# A three-helix minibinder on Streptomyces DNA primase

## The starting design and how it sits

The target is a DNA primase from Streptomyces, possibly a single domain of the full protein. Primases make the short RNA primers from which DNA synthesis begins.

Target sequence: MDSSVHSHALTTALAAARRGLPVFPLSRAKQPAVRSPHHADWPRVPCRGECGRIGHGVYDATTDTAAIHALFAAAPWATGYGIACGRPPHHLIGLDLDVKPGTDARGLFESLLTAHGIVLPPTVVILTPGGGRHIWLTGHPDHTVPNSVGRLAPGVDVRGTGGYLAGPGSRTLHGTYRLAPRSARVPAPVPRALLRLLAPPPPDPPPPPPHPPGEERRPDALIRFVAASRPGERNARLFWAACRVYETGHGREVAEALIRAAMTAGLPEREATATVASAARYTPR

The binder is a 67-residue bundle of three helices.

Starting design: MSKEDRERAREAIYLMSFLISYYPSSSYYAETARKLLKALLKALDKDPEKARKGIILALYFYKQVRN

Backbone model:
């Protein structure tokens, strides 16, 4: 295999290690390149290196220069390197924005950030061979970020503890990983608001089936639904009810009753009127 | 926006309103539902592409909460 590609992978891996990023060799298929010492064992017993031997994938990752040389020597076919995420001192977090037909992962991620009022600081961005992106952020030692596939949004994977990213300069069957032209050189800290999204608490308890009033079309039931609004849902309930009123062909008289119900629940008249006007424009008749 | 998009928007609005009512107001789930709902409502008449993304995110969040 091309020894210059292997040497380049080693050189770039050593540079990453000097910055405190734990590294290990990757094959051209983006898999850990050092063969498992357990590959012939049956049955397979899980091992993360307790046996004292190399060949444990991401768990081989290290910043020690001598160990890195030994790892690359054991895998002369390696053409890239992985960076282990979630490890001290940086607790690196990788956001993996994939490119797939029918899914705008980058757009969905940007919309999610906007919805939460999150502005991402300038940070390291890696262009992947398939046209996607890796975004690097440093984490916090007291907040473990798990790996996930698509949990944050469709097409957005998170690399955290136990995961890895192919490092810039790595070559694969599909091409080379490269810093984006305007990429920062140093990963920025994860915004705390984003960290909450990356490691949300589990729901407790699970929600029941949706409430039947959404299926109700009688004007009196819709008016009661709006009148019972709590803070934070007044506009939403009003918009929904108004849409149902216009869909069923009810007139201005019911829409005005909805406005009054929303005002009783605490919504200012100007806002309630604007919301119903929006519903009217939005709803086919 | 298409008829299908408008129906999905109404579903998303309903489900986010449901989560806001179901969970305590300070909970992660109610707070997140409010943010997604606010962003969706802001986009509906003004930016169809942002509205479509808001619909997708809201429906997706609901599915994640149910799992």
């Amino acid at each position: 295999m091309d020894s210059s590609v292997h040497s380049h992978a080693l050189t770039t891996a050593l540079a990453a290690a000097r910055r405190g990023l734990p590294v290990f060799p990757l094959s051209r298929a983006k898999q850990p390149a050092v063969r498992s010492p357990h590959h012939a064992d049956w049955p397979r017993v899980p091992c993360r290196g307790e046996c004292g031997r190399i060949g444990h994938g991401v768990y081989d990752a290290t910043t020690d220069t001598a160990a890195i040389h030994a790892l690359f020597a054991a895998a002369p076919w390696a053409t890239g390197y992985g960076i282990a995420c979630g490890r001290p001192p940086h607790h690196l977090i990788g956001l993996d924005l994939d490119v797939k037909p029918g899914t705008d992962a980058r757009g969905l991620f940007e919309s999610l950030l906007t919805a939460h009022g999150i502005v991402l600081p300038p940070t390291v961005v890696i262009l992947t061979p398939g046209g996607g992106r890796h975004i690097w952020l440093t984490g916090h030692p007291d907040h473990t970020v798990p790996n996930s596939v698509g949990r944050l949004a469709p097409g957005v994977d998170v690399r955290g503890t136990g995961g890895y990213l192919a490092g810039p300069g790595s070559r694969t069957l599909h091409g080379t990983y490269r810093l984006a032209p305007r990429s920062a050189r140093v990963p920025a800290p994860v915004p705390r608001a984003l960290l909450r999204l990356l490691a949300p608490p589990p729901p407790d308890p699970p929600p029941p089936p949706p409430h039947p009033p959404g299926e109700e079309r009688r004007p009196d039931a819709l008016i009661r639904f709006v009148a019972a609004s709590r803070p934070g849902e007044r506009n939403a309930r009003l918009f929904w009810a108004a849409c149902r009123v216009y869909e069923t062909g009810h007139g201005r008289e019911v829409a005005e009753a909805l406005i009054r119900a929303a005002m009783t629940a605490g919504l200012p008249e100007r806002e309630a009127t604007a919301t119903v006007a929006s519903a009217a424009r939005y709803t086919p008749r | 926006m298409s008829k299908e998009d408008r129906e999905r928007a109404r579903e998303a609005i309903y489900l986010m309103s449901f989560l806001i009512s179901y969970y305590p107001s300070s909970s992660y789930y109610a707070e997140t539902a409010r943010k997604l709902l606010k962003a969706l409502l802001k986009a509906l008449d003004k930016d169809p592409e942002k509205a479509r993304k808001g619909i997708i995110l809201a429906l997706y969040f609901y599915k994640q909460v149910r799992n």

Every structure here, and every change in binding, was computed by a model judging predicted interfaces; nothing was measured, and whether any of these designs binds is unknown.

In the starting pose, helix 1 of the binder ran along a proline-rich target loop, with Phe18 and Tyr22 against Pro206, Pro207, Pro208 and Pro210. Tyr23, just after it, packed on Asp204 of the target. Helix 2 set Tyr28 and Tyr29 against Leu197 and the prolines at 200 to 203, with Thr32 and Lys35 near His116. Helix 3 laid Lys53, Ile56 and Leu57 on the target helix carrying Gly107, Leu108, Ser111 and Leu112, while Tyr60 reached Gly150, Ala153 and Pro154.

## Helix 3 at Leu108, and the tyrosines along the proline loop

The first design carried one mutation, Leu57 to Phe, in the middle of helix 3. It was predicted to destabilize the complex severely, so the starting design remained the incumbent. Leu57 had packed on Leu108, Ser111 and Leu112 of the target; with Phe there, the model could no longer place the binder with confidence. The larger aromatic ring was probably too bulky for the space that Leu had filled.

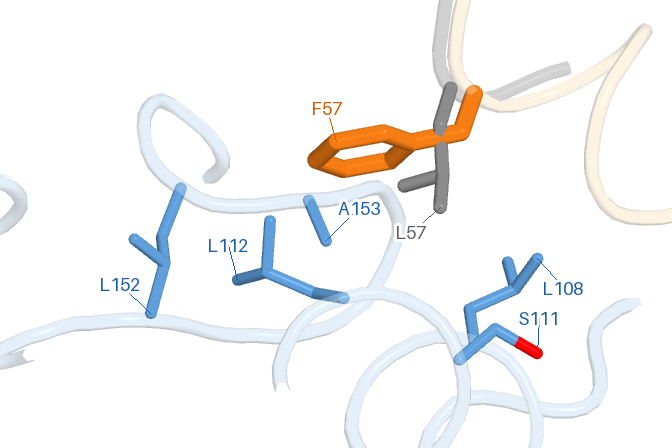
Leu57 to Phe, with the old side chain in gray, the new one in orange and target residues Leu108, Ser111, Leu112, Leu152 and Ala153 in blue. In every panel, a dashed line is a polar contact in that particular model; the text goes by what most predictions agree on, which may be fewer bonds.

Next came Tyr22 to Lys, on helix 1. Predicted binding was essentially unchanged, and the mutation was not carried forward. Tyr22 had lain across Pro206, Pro207 and Pro208 of the target, whereas Lys22 kept only Pro206. The long hydrocarbon part of Lys may have made up for some of the lost ring.

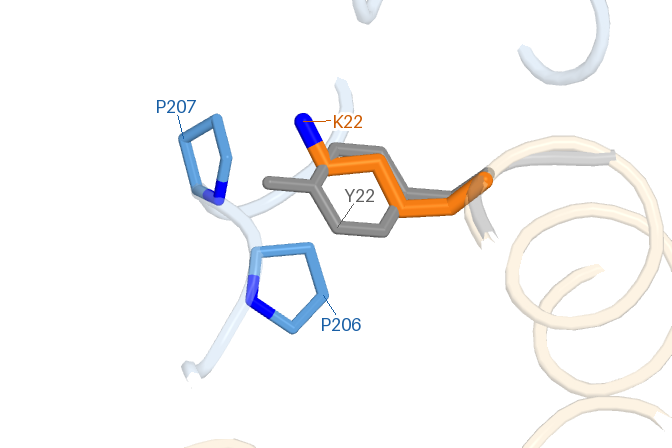
Tyr22 to Lys beside target residues Pro206 and Pro207, with the old binder laid onto the new pose.

Tyr29 to Phe, on helix 2, removed a single hydroxyl group. The complex was predicted to bind far worse, and the incumbent stayed. The Tyr29 side chain had hydrogen-bonded to the backbone of Pro201 and packed on Pro201, Pro202 and Pro203; Phe29 touched Asp204 instead. Contacts from the binder's Arg6 to Pro284 and from Lys53 to Ser111 also disappeared. A likely reason is that Phe, lacking the hydroxyl, left a polar stretch of the loop without a partner.

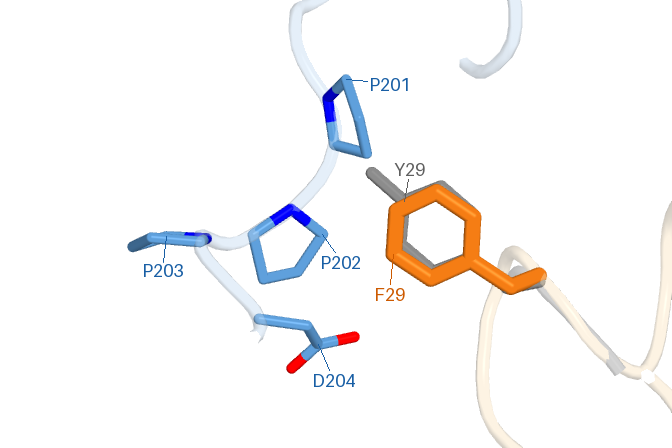
Tyr29 to Phe beside target residues Pro201, Pro202, Pro203 and Asp204.

## Helix 3 between Leu108 and Asp104

Ile56 to Pro, again on helix 3, was predicted to destabilize the complex by a wide margin and was dropped. Ile56 had packed on Leu108 of the target, and the mutant gave no pose the model trusted. Proline is a poor fit inside a helix, so the damage probably reached beyond this one contact to the helix itself.

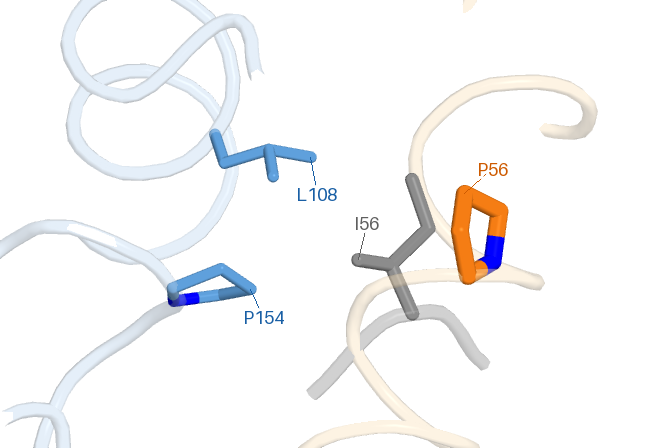
Ile56 to Pro beside target residues Leu108 and Pro154.

Lys53 to His, one turn earlier on the same helix, was predicted to stabilize the complex by a large margin, and it became the incumbent. Lys53 had formed a salt bridge with Asp104 of the target while packing on Gly107, Leu108 and Ser111. His53 kept all that packing, and its side chain hydrogen-bonded to Asp104, Ser111 and the backbone of Gly107. The gain had a price: the binder's Asp45 lost its salt bridge with Arg281, and Glu49 came close to the like-charged Asp104. His probably suits this spot because its compact ring can pack and hydrogen-bond at once.

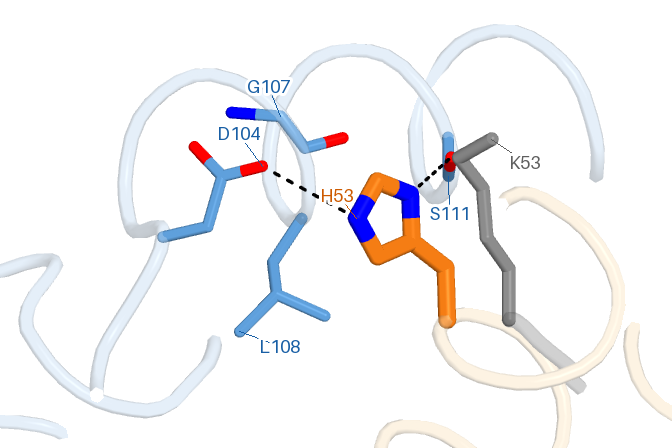
Lys53 to His beside target residues Asp104, Gly107, Leu108 and Ser111.

## Around His116, and back to the proline loop

The following design combined Tyr14 to Lys on helix 1, Thr32 to Val and Lys35 to Asn on helix 2, and Lys50 to Leu on helix 3. The modelled interaction grew plainly stronger, and all four mutations were carried forward on top of His53. Tyr14 had packed on Pro210, Ala236, Arg237 and Trp240, and Lys14 made no lasting contact with the target. Val32 still packed on His116; Asn35 did too, and added a hydrogen bond to it. Leu50 gained packing on Ser111. Elsewhere, the binder's Ser27 now hydrogen-bonded to Asp204, and Gln64 to the backbone of Gly150, while Tyr29 shifted onto Asp204 and gave up its bond to Pro201. The new contacts at His116 and Ser111 plausibly outweighed those lost by Tyr14, but the four mutations came together and their shares can't be separated.

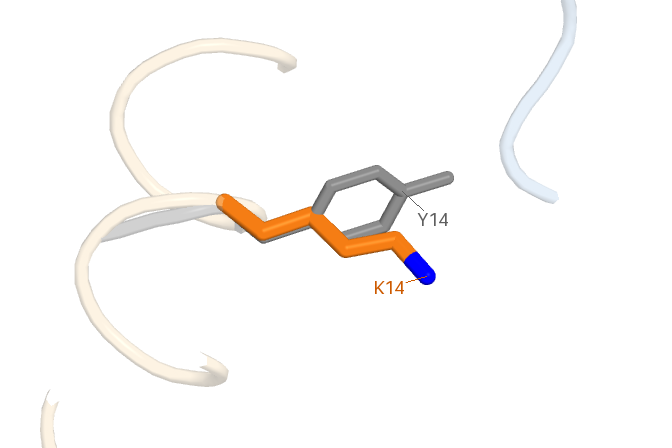
Tyr14 to Lys, with the old binder laid onto the new pose and no target residue close enough to be drawn.

Another group joined Phe18 to Leu and Tyr22 to Leu on helix 1 with Ile56 to Tyr and Gln64 to Val on helix 3. This design was predicted to bind far worse, and the incumbent held. Phe18 had packed on Pro207, Pro208 and Pro210, and Leu18 touched none of them; Leu22 only grazed Pro207. Tyr56 kept Leu108 and added Pro154, but Val64 lost the hydrogen bonds Gln64 had made to the backbones of Gly150 and Arg151. Losing flat aromatic surface against the prolines probably hurt, though the group doesn't show which mutation mattered most.

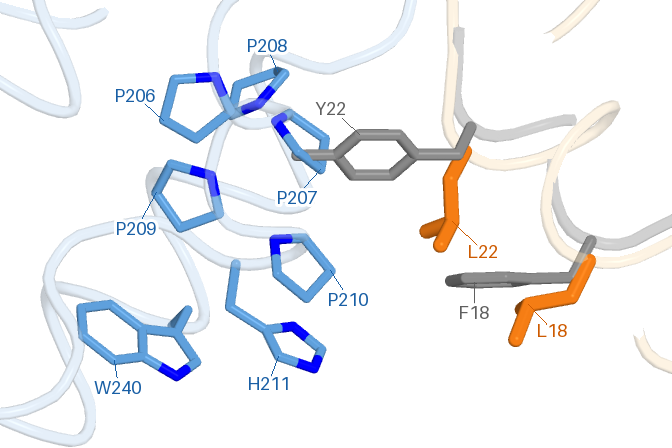
Phe18 to Leu and Tyr22 to Leu beside target residues Pro206 to Pro210, His211 and Trp240.

## Asp204, Gly150 and the Leu197 patch

One design brought together Tyr23 to Phe in the loop after helix 1, Tyr29 to Arg on helix 2, and Leu57 to Ala and Tyr60 to His on helix 3. It was predicted to destabilize the complex strongly and was set aside. Tyr23 had packed on Asp204 and hydrogen-bonded to the backbone of Pro205. Tyr60 had packed on Gly150, Ala153 and Pro154, with a side-chain hydrogen bond to the Gly150 backbone. None of the four replacements appeared in a pose the model was sure of. Ala57 is much smaller than Leu and may have left a gap over Leu108 and Leu112, but the blame can't be assigned to one mutation.

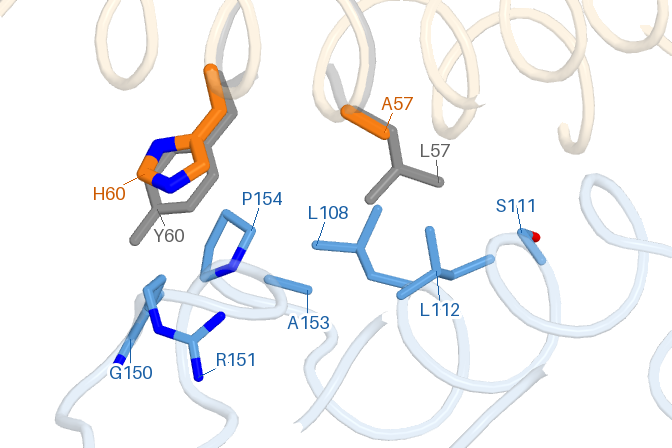
Leu57 to Ala and Tyr60 to His beside target residues Leu108, Ser111, Leu112, Gly150, Arg151, Ala153 and Pro154, with the variant laid onto the earlier design's pose.

Tyr29 to Phe returned in new company: Leu36 to Phe on helix 2, and His53 to Trp and Arg66 to Val on helix 3. Predicted binding was much weaker, and the incumbent was kept. His53 had held its hydrogen bonds to Asp104 and Ser111, and the Arg66 side chain had bonded to the backbone of Pro207; Leu36 had made only marginal contact with Leu112 and Ala115. The new pose was too uncertain to read. Trp53 is far bulkier than His, which may have contributed, but the mutations were not tested apart.

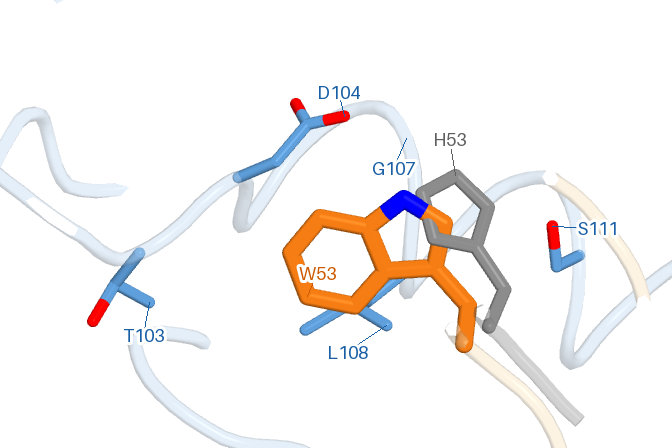
His53 to Trp beside target residues Thr103, Asp104, Gly107, Leu108 and Ser111, with the variant laid onto the earlier design's pose.

Tyr28 to Lys, at the start of helix 2, was tried alone. The modelled interaction became far weaker, so the mutation was not kept. Tyr28 had packed on Arg196, Leu197, Pro200 and Pro201. Lys28 merely brushed Arg196 and Pro200, the binder shifted, and Phe18 lost Pro207 and Pro210. Lys probably couldn't replace the broad aromatic face that Tyr had offered this patch.

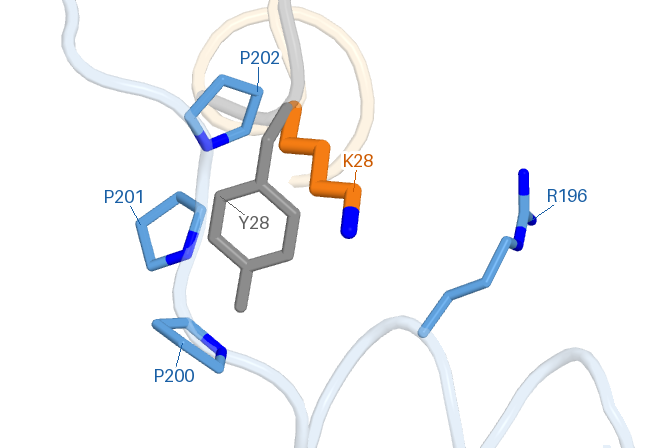
Tyr28 to Lys beside target residues Arg196, Pro200, Pro201 and Pro202, with the old binder laid onto the new pose.

Its neighbor was changed next, Tyr29 to Asn. This design was predicted to bind better, by a plain margin, and became the incumbent. Tyr29 had by then packed on Pro203 and Asp204 without a hydrogen bond. Asn29 bonded to Asp204 through both its backbone and its side chain, at the cost of the Ser27 bond to the same residue. A small polar side chain probably suits the acidic Asp204 better than a large ring.

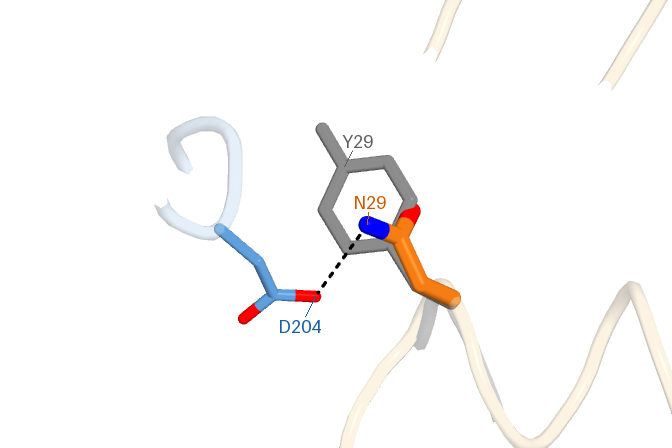
Tyr29 to Asn beside target residue Asp204, with the old binder laid onto the new pose.

## The loop, the helix ends and the outer edges

Leu15 to Gln on helix 1, Tyr23 to Arg in the loop, and Tyr28 to Gln and Arg34 to Lys on helix 2 made up the next design. It was predicted to bind far worse, leaving the incumbent in place. Leu15 and Arg34 had made only slight contact, with Pro210 and Gly232, whereas Tyr23 and Tyr28 had been well packed, on Asp204 and Pro207 and on the Leu197 patch. No reliable pose emerged. The loss of two aromatic rings is the likeliest cause, though the grouping leaves that open.

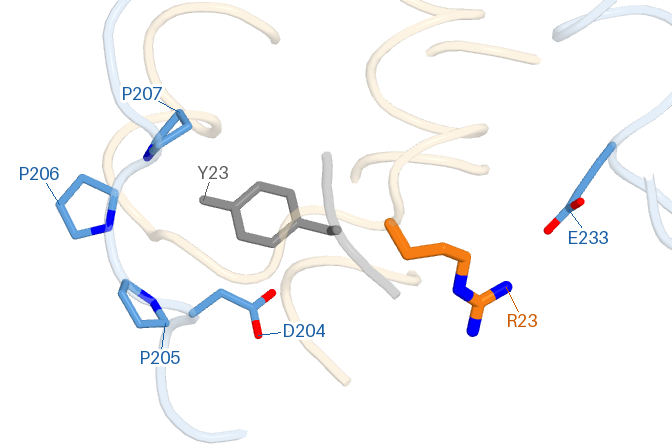
Tyr23 to Arg beside target residues Asp204, Pro205, Pro206, Pro207 and Glu233, with the variant laid onto the earlier design's pose.

Four mutations then fell on helix 3: Leu57 to Val, Tyr60 to Arg, Gln64 to Thr and Arg66 to Lys. The complex was predicted to be severely destabilized, and the incumbent stayed. Before the change, Leu57 packed on Leu108, Ser111 and Leu112, Tyr60 on Gly150, Ala153 and Pro154, and the side chains of Gln64 and Arg66 bonded to the backbones of Arg151 and Pro207. Afterward, the model had no confident placement. Arg60 gave up an aromatic ring, a plausible contributor among four untested individually.

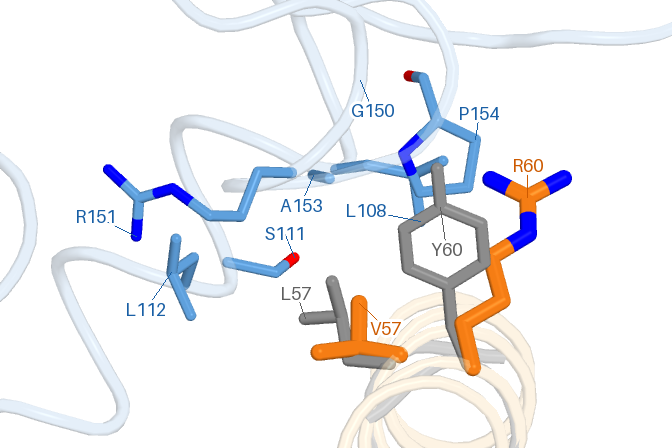
Leu57 to Val and Tyr60 to Arg beside target residues Leu108, Ser111, Leu112, Gly150, Arg151, Ala153 and Pro154, with the variant laid onto the earlier design's pose.

Tyr22 to Phe, on helix 1, was a single mutation. Predicted binding was far weaker, and it was rejected. Tyr22 had packed on Pro207 and Pro208 with no hydrogen bond to the target, so the contacts don't explain why losing one hydroxyl should cost so much, especially as Lys had been tolerated here in the starting design.

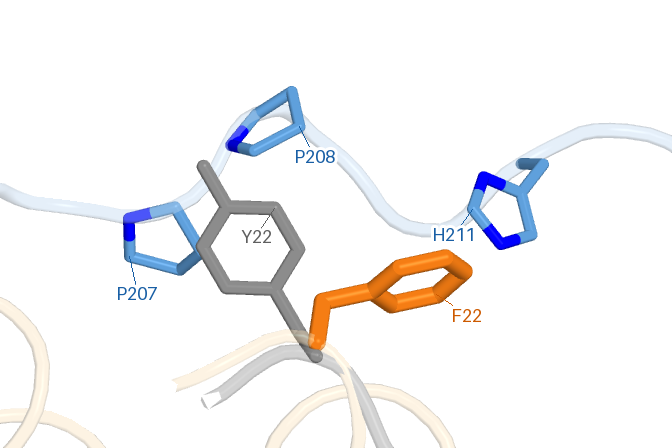
Tyr22 to Phe beside target residues Pro207, Pro208 and His211, with the variant laid onto the earlier design's pose.

Leu36 to Trp on helix 2, Leu44 to Glu in the following loop, and Leu50 to Met and Val65 to Leu on helix 3 were made together. The design was predicted to bind far worse and was not adopted. Leu44 had packed on Tyr282, Leu50 on Ser111 and Val65 on Pro207. The binder took up a different pose in which none of the four new side chains held a lasting contact. Glu44 put a charge where a greasy side chain had packed, which may have helped dislodge it, but no single mutation can be singled out.

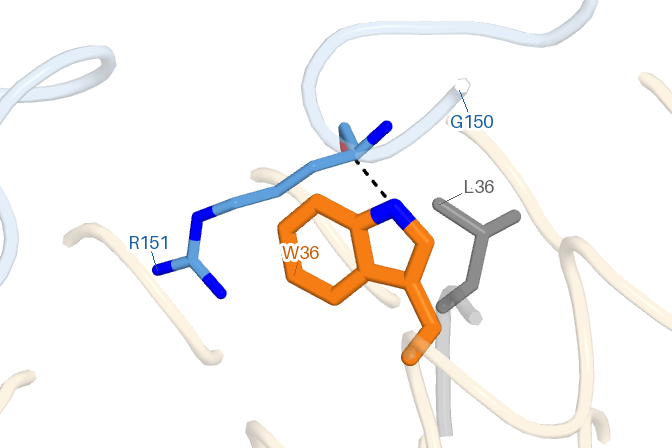
Leu36 to Trp beside target residues Gly150 and Arg151, with the old binder laid onto the new pose.

## What this surface wants from a binder

The overall best was the design with Asn29, which also carried Lys14, Val32, Asn35, Leu50 and His53. It was predicted to bind far better than the starting design.

Final design: MSKEDRERAREAIKLMSFLISYYPSSSYNAEVARNLLKALLKALDKDPELARHGIILALYFYKQVRN

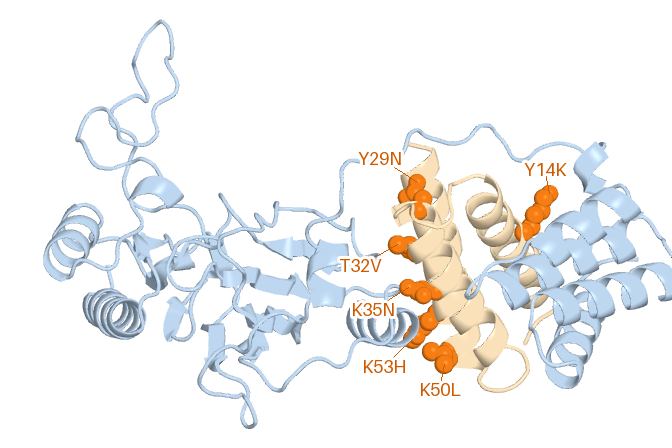
The whole final complex, with the target in pale blue, the binder in pale orange and the side chains that differ from the start shown as orange spheres.

The predictions favor a helix 3 that fits closely over Leu108, Ser111 and Leu112 of the target. Position 57 wants Leu: Phe failed alone, and Ala and Val failed in groups. Position 56 should avoid Pro. At 53, His was predicted to do much better than Lys, by packing and hydrogen-bonding near Asp104; Trp failed there, but only in a group.

Along the prolines and Leu197, the predictions favor keeping the aromatic residues. Tyr28 has the clearest support, since Lys failed there alone. Phe18, Tyr23 and Tyr60 look valuable too, though they were changed only in groups. Tyr22 is less clear: Phe was predicted to be harmful and Lys nearly neutral, in different backgrounds.

Beside Asp204, position 29 favors a small polar side chain, with Asn predicted to beat Tyr and Phe to be worse than Tyr. Near His116, Val32 and Asn35 belong to a favorable group, as does Leu50 by Ser111, but their separate worth is untested. What to avoid, on these predictions, is extra bulk at 57, proline within helix 3, and the loss of aromatic surface at 28.